The target is SepF, a bacterial cell division protein. Its site in this work comprised one face of a helix, the neighboring strands and several loops, and the binder was an antibody Fv.

Target sequence: MAIKDFVGKMKGNEDEYMELEGEEAQVDKRMLVEVERLDNYADSDRLQRKVREGNILLVKIRDLKAKDMEELKRSVEKLRKTCLAINGDIAGLGEDWLVLTPSTAMVHREQAS

Starting heavy and light chains: VH: EVQLQESGPSLVKPSQTLSLTCSVTGDSVTNDFWSWIRKFPGNKLEYMGYIIPTGGAVYHPSLKSRISITRDTSKNQYYLQLNSVTTEDTATYYCASDDLDVWGAGTTVTVSS VL: DIVLTQSPATLSVTPGDSVSLSCRASQSVLLFLHWYQQKSHESPRLLIKYASSRDSGIPSRFSGSGSGTDFTLSINSVETEDFGMYFCQQSLGIFATFGGGTKLEIK

All structures and binding effects were computed with a model, and none were measured. Numbering runs sequentially along each chain, without an antibody numbering scheme. Each trial mutated the parent sequence, meaning the best design up to that point.

The first trial combined light-chain S28->G, L30->F and S91->T. S28 had hydrogen bonded to the target backbone at G92 and G94, L30 had touched target I61, G92 and E95, and the S91 backbone had bonded to target R80. The predicted affinity trailed that of the parent sequence. F30 reached target L98 and T91 kept its bond, but G28 made no stable contact, which suggested that a useful anchor had been lost.

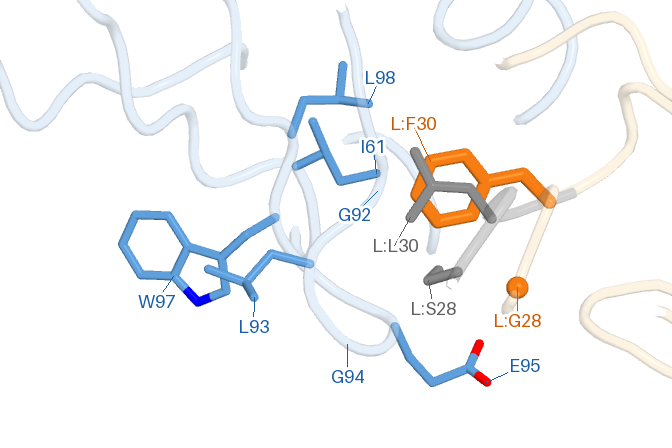
Light-chain L30->F and S28->G near target I61, G92 and G94, with old side chains gray, new ones orange and target residues blue. The close-ups each come from a single predicted structure, whose polar contacts are dashed; the text follows the consensus of the predictions, so the two can differ.

Heavy-chain V58->F was next tested with light-chain G93->W and I94->T. V58 had lacked stable contacts, the G93 backbone had bonded to target R80, and I94 had rested on target C83, L84 and D89. With these mutations, the binder was expected to bind better, and the variant became the parent sequence. F58 met target N87, W93 covered target A91, G92, V107 and R109, and T94 hydrogen bonded to target D89 and the I90 backbone. A broad ring beside a small polar residue plausibly suited the exposed strand, though no single mutation could be credited.

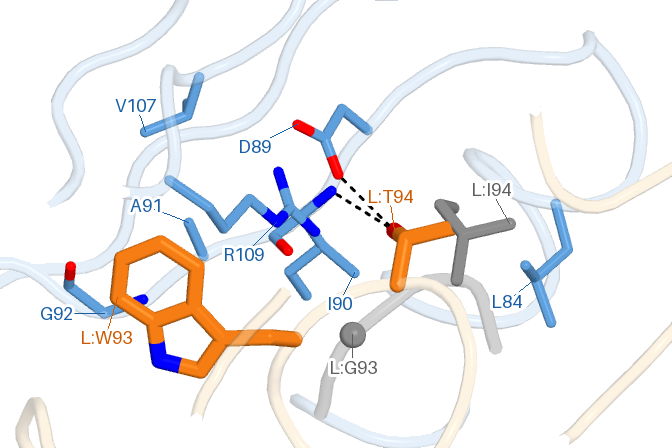
Light-chain I94->T and G93->W beside target D89, I90, V107 and R109.

Heavy-chain F58->L accompanied light-chain S91->E and L92->I. F58 had touched target N87, S91 had grazed target E77 and R80, and L92 had leaned on target L98. The variant was predicted to bind far less strongly than the parent sequence. No reliable pose emerged, so crowding or repulsion between the new glutamate and target E77 remained only a possibility.

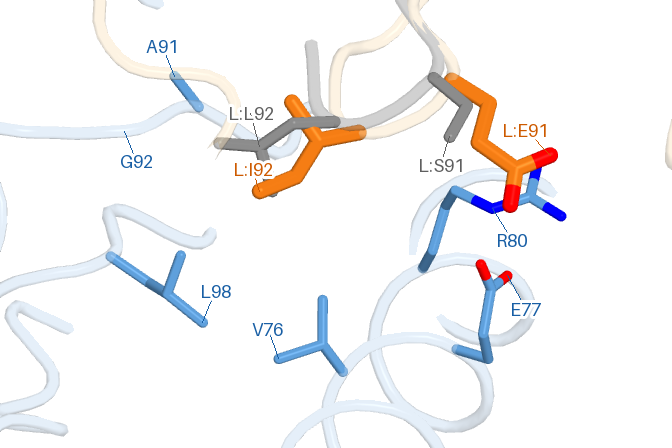
Light-chain L92->I and S91->E, overlaid on the earlier pose, near target E77, R80 and L98.

The following trial made light-chain F32->Y, L92->I and W93->F, at positions that had contacted target V76, target L98 and the target's A91/G92/V107/R109 patch, respectively. The modelled affinity fell far below that of the parent sequence. Y32 retained its contact and I92 added target I90 and A91, but F93 no longer reached target G92 or V107. The smaller ring may have contributed, as may the loss of light-chain Y50's hydrogen bond to target E77.

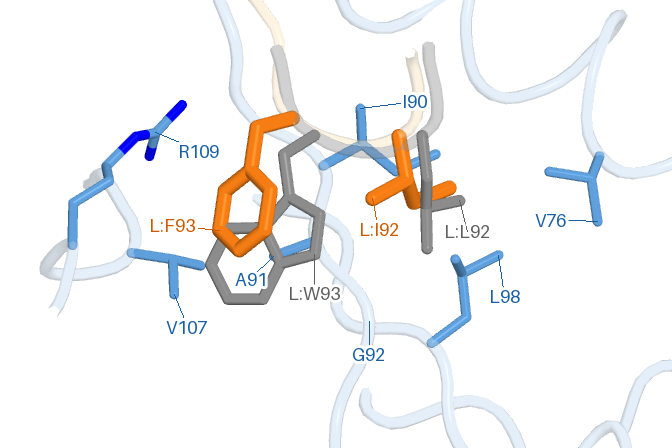
Light-chain W93->F and L92->I among target A91, G92, L98 and V107.

Heavy-chain Y50->M was joined by light-chain F32->L and W93->S. Y50 had pressed against target L84 and bonded to its backbone, F32 had touched target V76, and W93 had covered its patch. Given these mutations, the binder was expected to bind much worse. The model could not place it with confidence, perhaps because three aromatic contacts had been removed together.

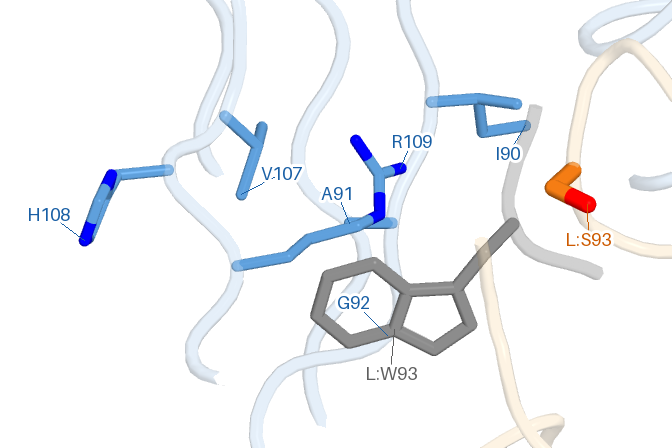
Light-chain W93->S near target A91, V107 and R109.

Another trial combined heavy-chain I52->L with light-chain S53->Q and W93->A. I52 had touched target A85, S53 had brushed target K73, and W93 had spanned target A91, G92, V107 and R109. In the model, this variant seemed to bind less strongly than the parent sequence. L52 kept its contact and Q53 bonded to target E70 and K73. However, A93 hardly reached the target and light-chain T94 lost its backbone pairing with target I90, suggesting that the tryptophan also steadied its neighbor.

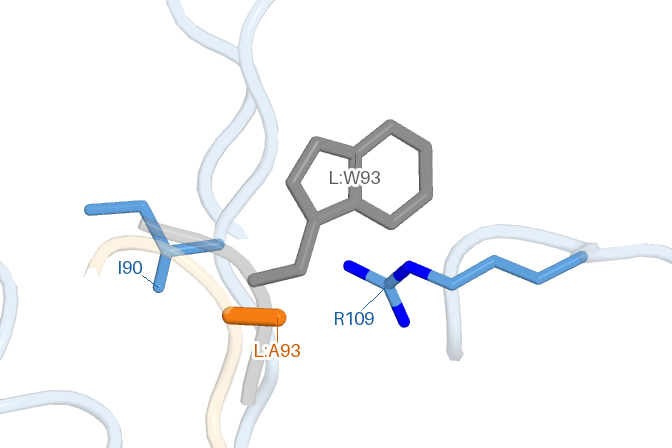
Light-chain W93->A near target I90 and R109, with the old binder overlaid on the new pose.

Light-chain W93->A was then combined with heavy-chain F33->I and light-chain L31->V. Besides the tryptophan's patch, this involved F33's contacts with target K81, L84 and A85, and L31's with target M69. The computed affinity was lower than that of the parent sequence. I33 kept only target L84, V31 stayed on target M69, and light-chain T94 let go of target D89. Alanine again left the patch largely bare, a likely cost.

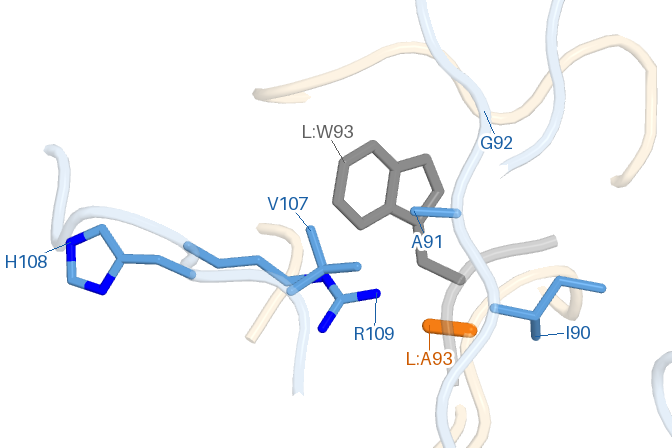
Light-chain W93->A facing target A91, G92, V107 and R109.

Light-chain S28->T, Y50->W and L92->Y came next. S28 had bonded to target G94 and E95, Y50 had touched target K73 and bonded to target E77, and L92 had met target L98. The binder was predicted to bind far worse with these mutations. Without a dependable pose the cause was unclear, although the two bulkier residues may not have fitted.

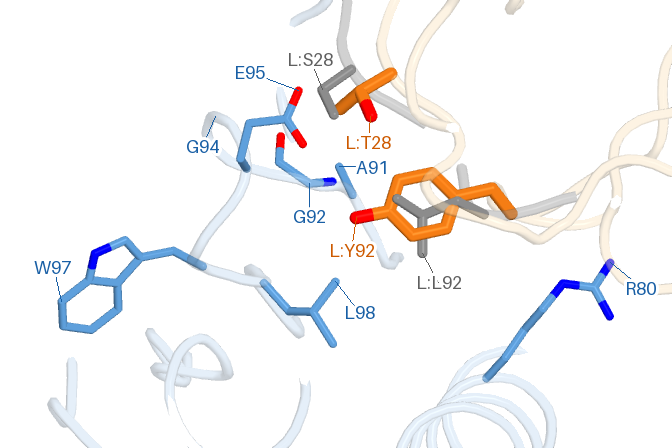
Light-chain L92->Y and S28->T near target G92, G94, E95 and L98.

Heavy-chain F33->I and light-chain L31->V returned alongside light-chain S53->E. The old residues had touched target K81, L84 and A85, touched target M69, and grazed target K73, respectively. The variant appeared to bind more strongly in the model and became the parent sequence. I33 and V31 held target L84 and M69, while E53 formed a salt bridge with target K73 despite the like charge of nearby target E70. The earlier loss with the same pair therefore probably reflected the missing tryptophan, the absent salt bridge, or both.

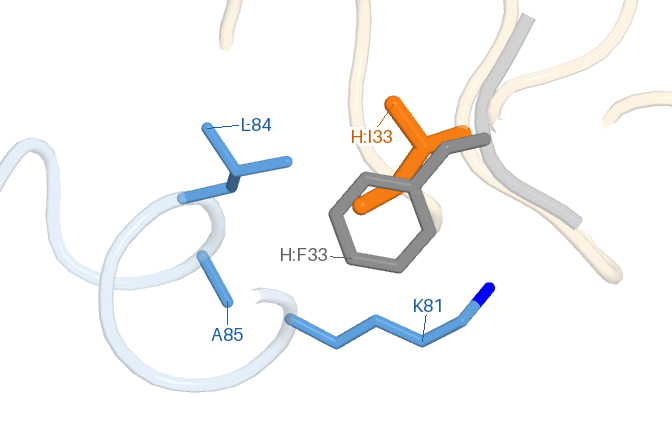
Heavy-chain F33->I beside target K81, L84 and A85.

Heavy-chain Y50->I was tested with light-chain L30->I and T94->D. Y50 had gripped target L84, L30 had touched target I61 and E95, and T94 had bonded to target D89, I90 and R109. The predicted affinity trailed far behind that of the parent sequence. I50 scarcely touched target L84, and I30 exchanged target E95 for G92 and L98. D94 gained a salt bridge with target R80 but abandoned target D89 and I90, as might be expected of an acid placed beside another acid.

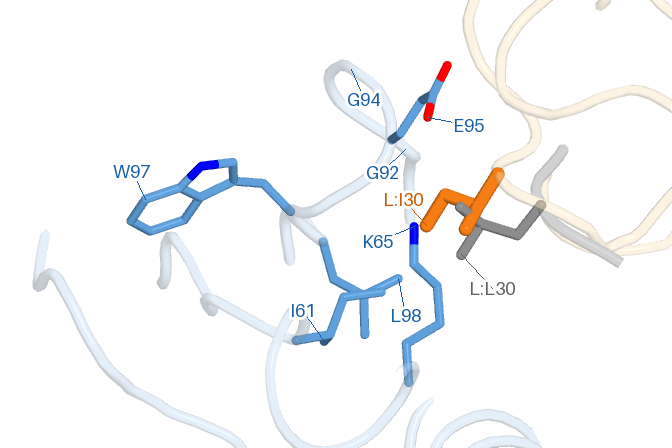
Light-chain L30->I near target I61, G92, E95 and L98.

Light-chain L30->P, L92->G and W93->Y altered residues that had contacted target I61 and E95, target L98, and the patch around target V107, respectively. This binder was expected to bind much more poorly. No credible pose was found. Proline and glycine may have reshaped the loops while removing hydrophobic surface.

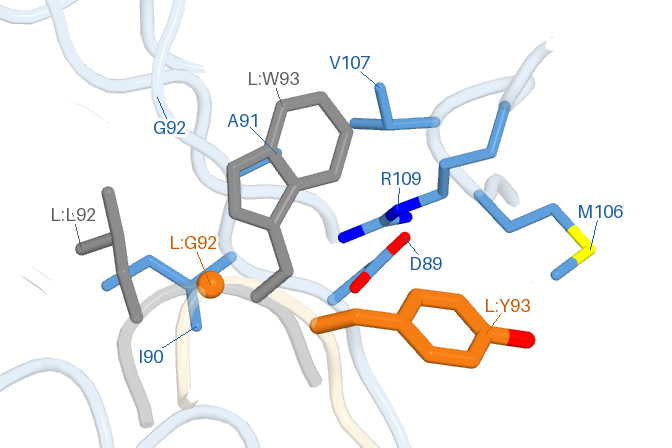
Light-chain W93->Y and L92->G near target A91, G92, V107 and R109.

Heavy-chain I33->D and I52->Y were combined with light-chain F32->Y. I33 had touched target L84, I52 target A85, and F32 target K73 and V76. The variant was modelled as binding less strongly than the parent sequence. D33 paired with target K81 but lay close to acidic target E77, and heavy-chain D32 lost its own bridge to that lysine. Y52 made only glancing contact, and Y32 kept only target V76. Trading hydrophobic contact for charge seemed to suit this helix poorly.

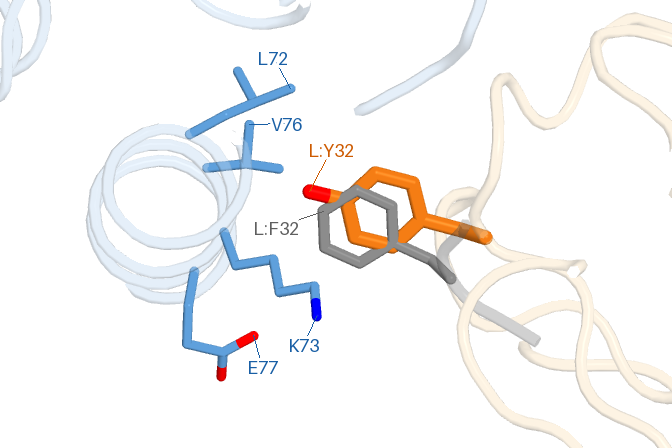
Light-chain F32->Y beside target K73, V76 and E77.

The next trial made heavy-chain I33->L with light-chain L30->W and V31->K. These positions had contacted target L84, target I61 and E95, and target M69, respectively. The computed affinity fell short of that of the parent sequence. L33 and K31 kept their partners, and W30 added target G92, G94, W97 and L98. The contacts did not readily explain the decline, although light-chain L92 lost its hold on target L98.

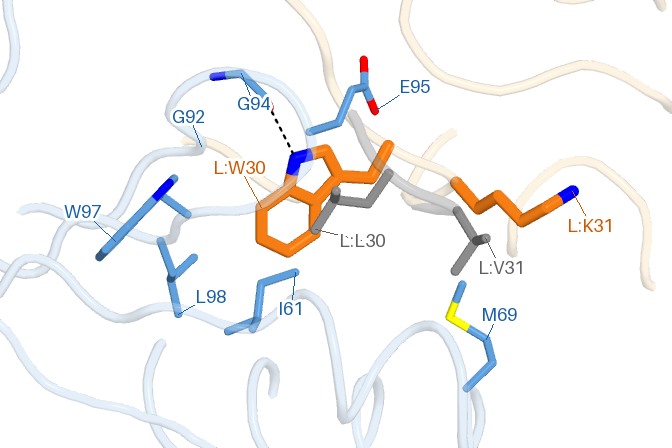
Light-chain L30->W and V31->K near target I61, M69, W97 and L98.

Heavy-chain I52->L was tried with light-chain S28->T and S91->G. I52 had touched target A85, S28 had bonded to target E95, and S91 had skimmed target E77 and R80. With these mutations the binder was predicted to bind better, and it became the parent sequence. L52 stayed on target A85, G91 only brushed target R80, and T28 lay along target G92, L93 and G94, bonding to the backbone of the last. Closer packing against this loop may have helped. Both I52->L and S28->T had appeared in unsuccessful variants, so a combined result could not settle the value of each mutation.

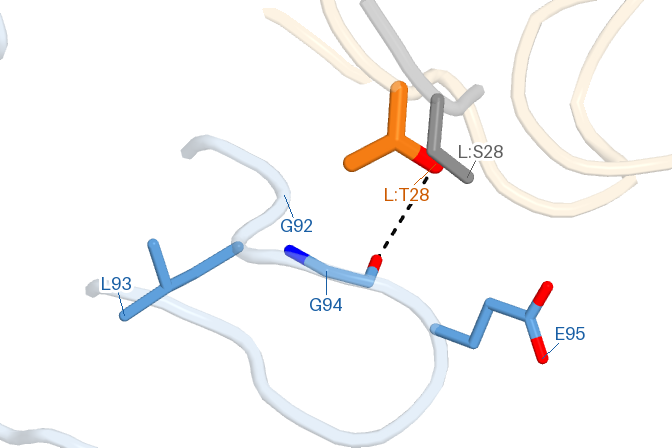
Light-chain S28->T against target G92, L93, G94 and E95.

Heavy-chain Y50->W and D98->N accompanied light-chain G91->S. Y50 had held target L84, D98 had formed a salt bridge with target R80, and G91 had lightly touched that arginine. The variant seemed, by prediction, to bind less strongly than the parent sequence. W50 preserved the tyrosine's contacts and S91 made only marginal ones. Neutral N98 could not form the salt bridge, a plausible source of the loss.

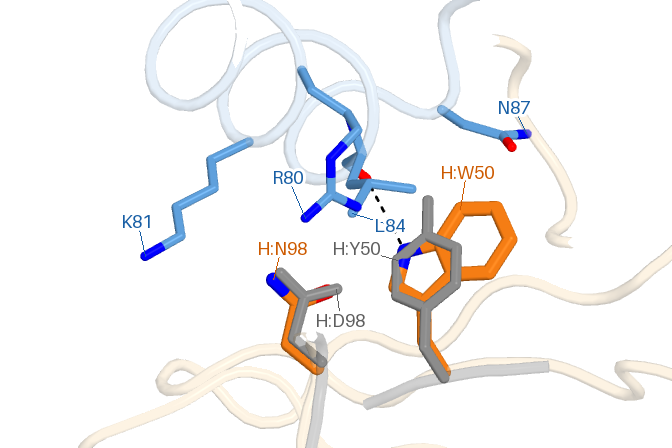
Heavy-chain Y50->W and D98->N near target R80, K81 and L84.

Light-chain L30->V, Y50->F and E53->L were tested together. L30 had touched target I61 and E95, Y50 had met target K73 and bonded to target E77, and E53 had paired with target K73. The predicted affinity was below that of the parent sequence. V30 barely reached the target, F50 lacked the hydroxyl needed for the hydrogen bond, and L53 gave up the salt bridge. Any of these losses could have contributed.

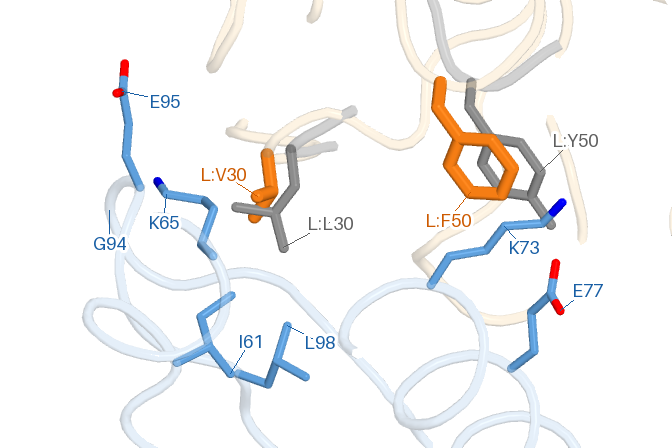
Light-chain L30->V and Y50->F near target I61, K73, E77 and E95.

The best design carried heavy-chain F33->I, I52->L and V58->F, with light-chain S28->T, L31->V, S53->E, S91->G, G93->W and I94->T. It was predicted to bind far better than the starting antibody, with a confidently modelled interface.

Final heavy and light chains: VH: EVQLQESGPSLVKPSQTLSLTCSVTGDSVTNDIWSWIRKFPGNKLEYMGYILPTGGAFYHPSLKSRISITRDTSKNQYYLQLNSVTTEDTATYYCASDDLDVWGAGTTVTVSS VL: DIVLTQSPATLSVTPGDSVSLSCRASQTVLVFLHWYQQKSHESPRLLIKYASERDSGIPSRFSGSGSGTDFTLSINSVETEDFGMYFCQQGLWTFATFGGGTKLEIK

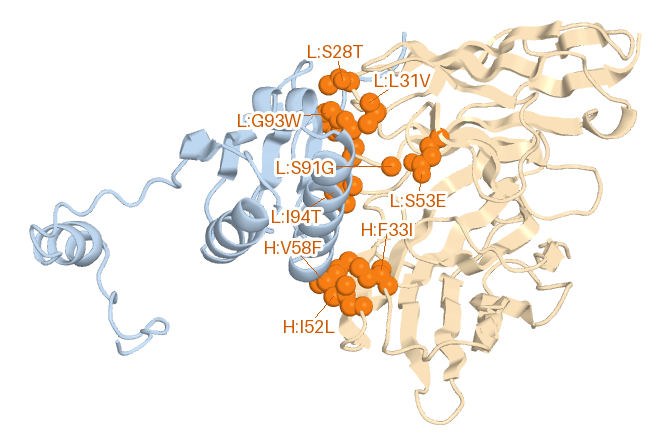
The final complex, with the target pale blue, the binder pale orange and side chains that differ from the start shown as orange spheres.

Along the target's strands and loops, the predictions favored light-chain W93 over target A91, G92, V107 and R109, with T94 hydrogen bonding to target D89 and I90. They also favored light-chain leucines at 30 and 92 against target I61 and L98, a small hydroxyl-bearing residue at 28, and little bulk at 91.

Along the target's helix, they favored hydrophobic heavy-chain residues at 33 and 52 on target L84 and A85, with heavy-chain Y50 bonding to the L84 backbone. Light-chain F32 covered target V76, and light-chain Y50 bonded to target E77. Acids at light-chain 53 and heavy-chain 98 and 32 matched target K73, R80 and K81.

The predictions argued against shrinking light-chain W93, replacing light-chain L30, F32 or L92, removing those salt bridges, or adding acids beside target E77 or D89. Because mutations were always tested in groups, these preferences remained inferences.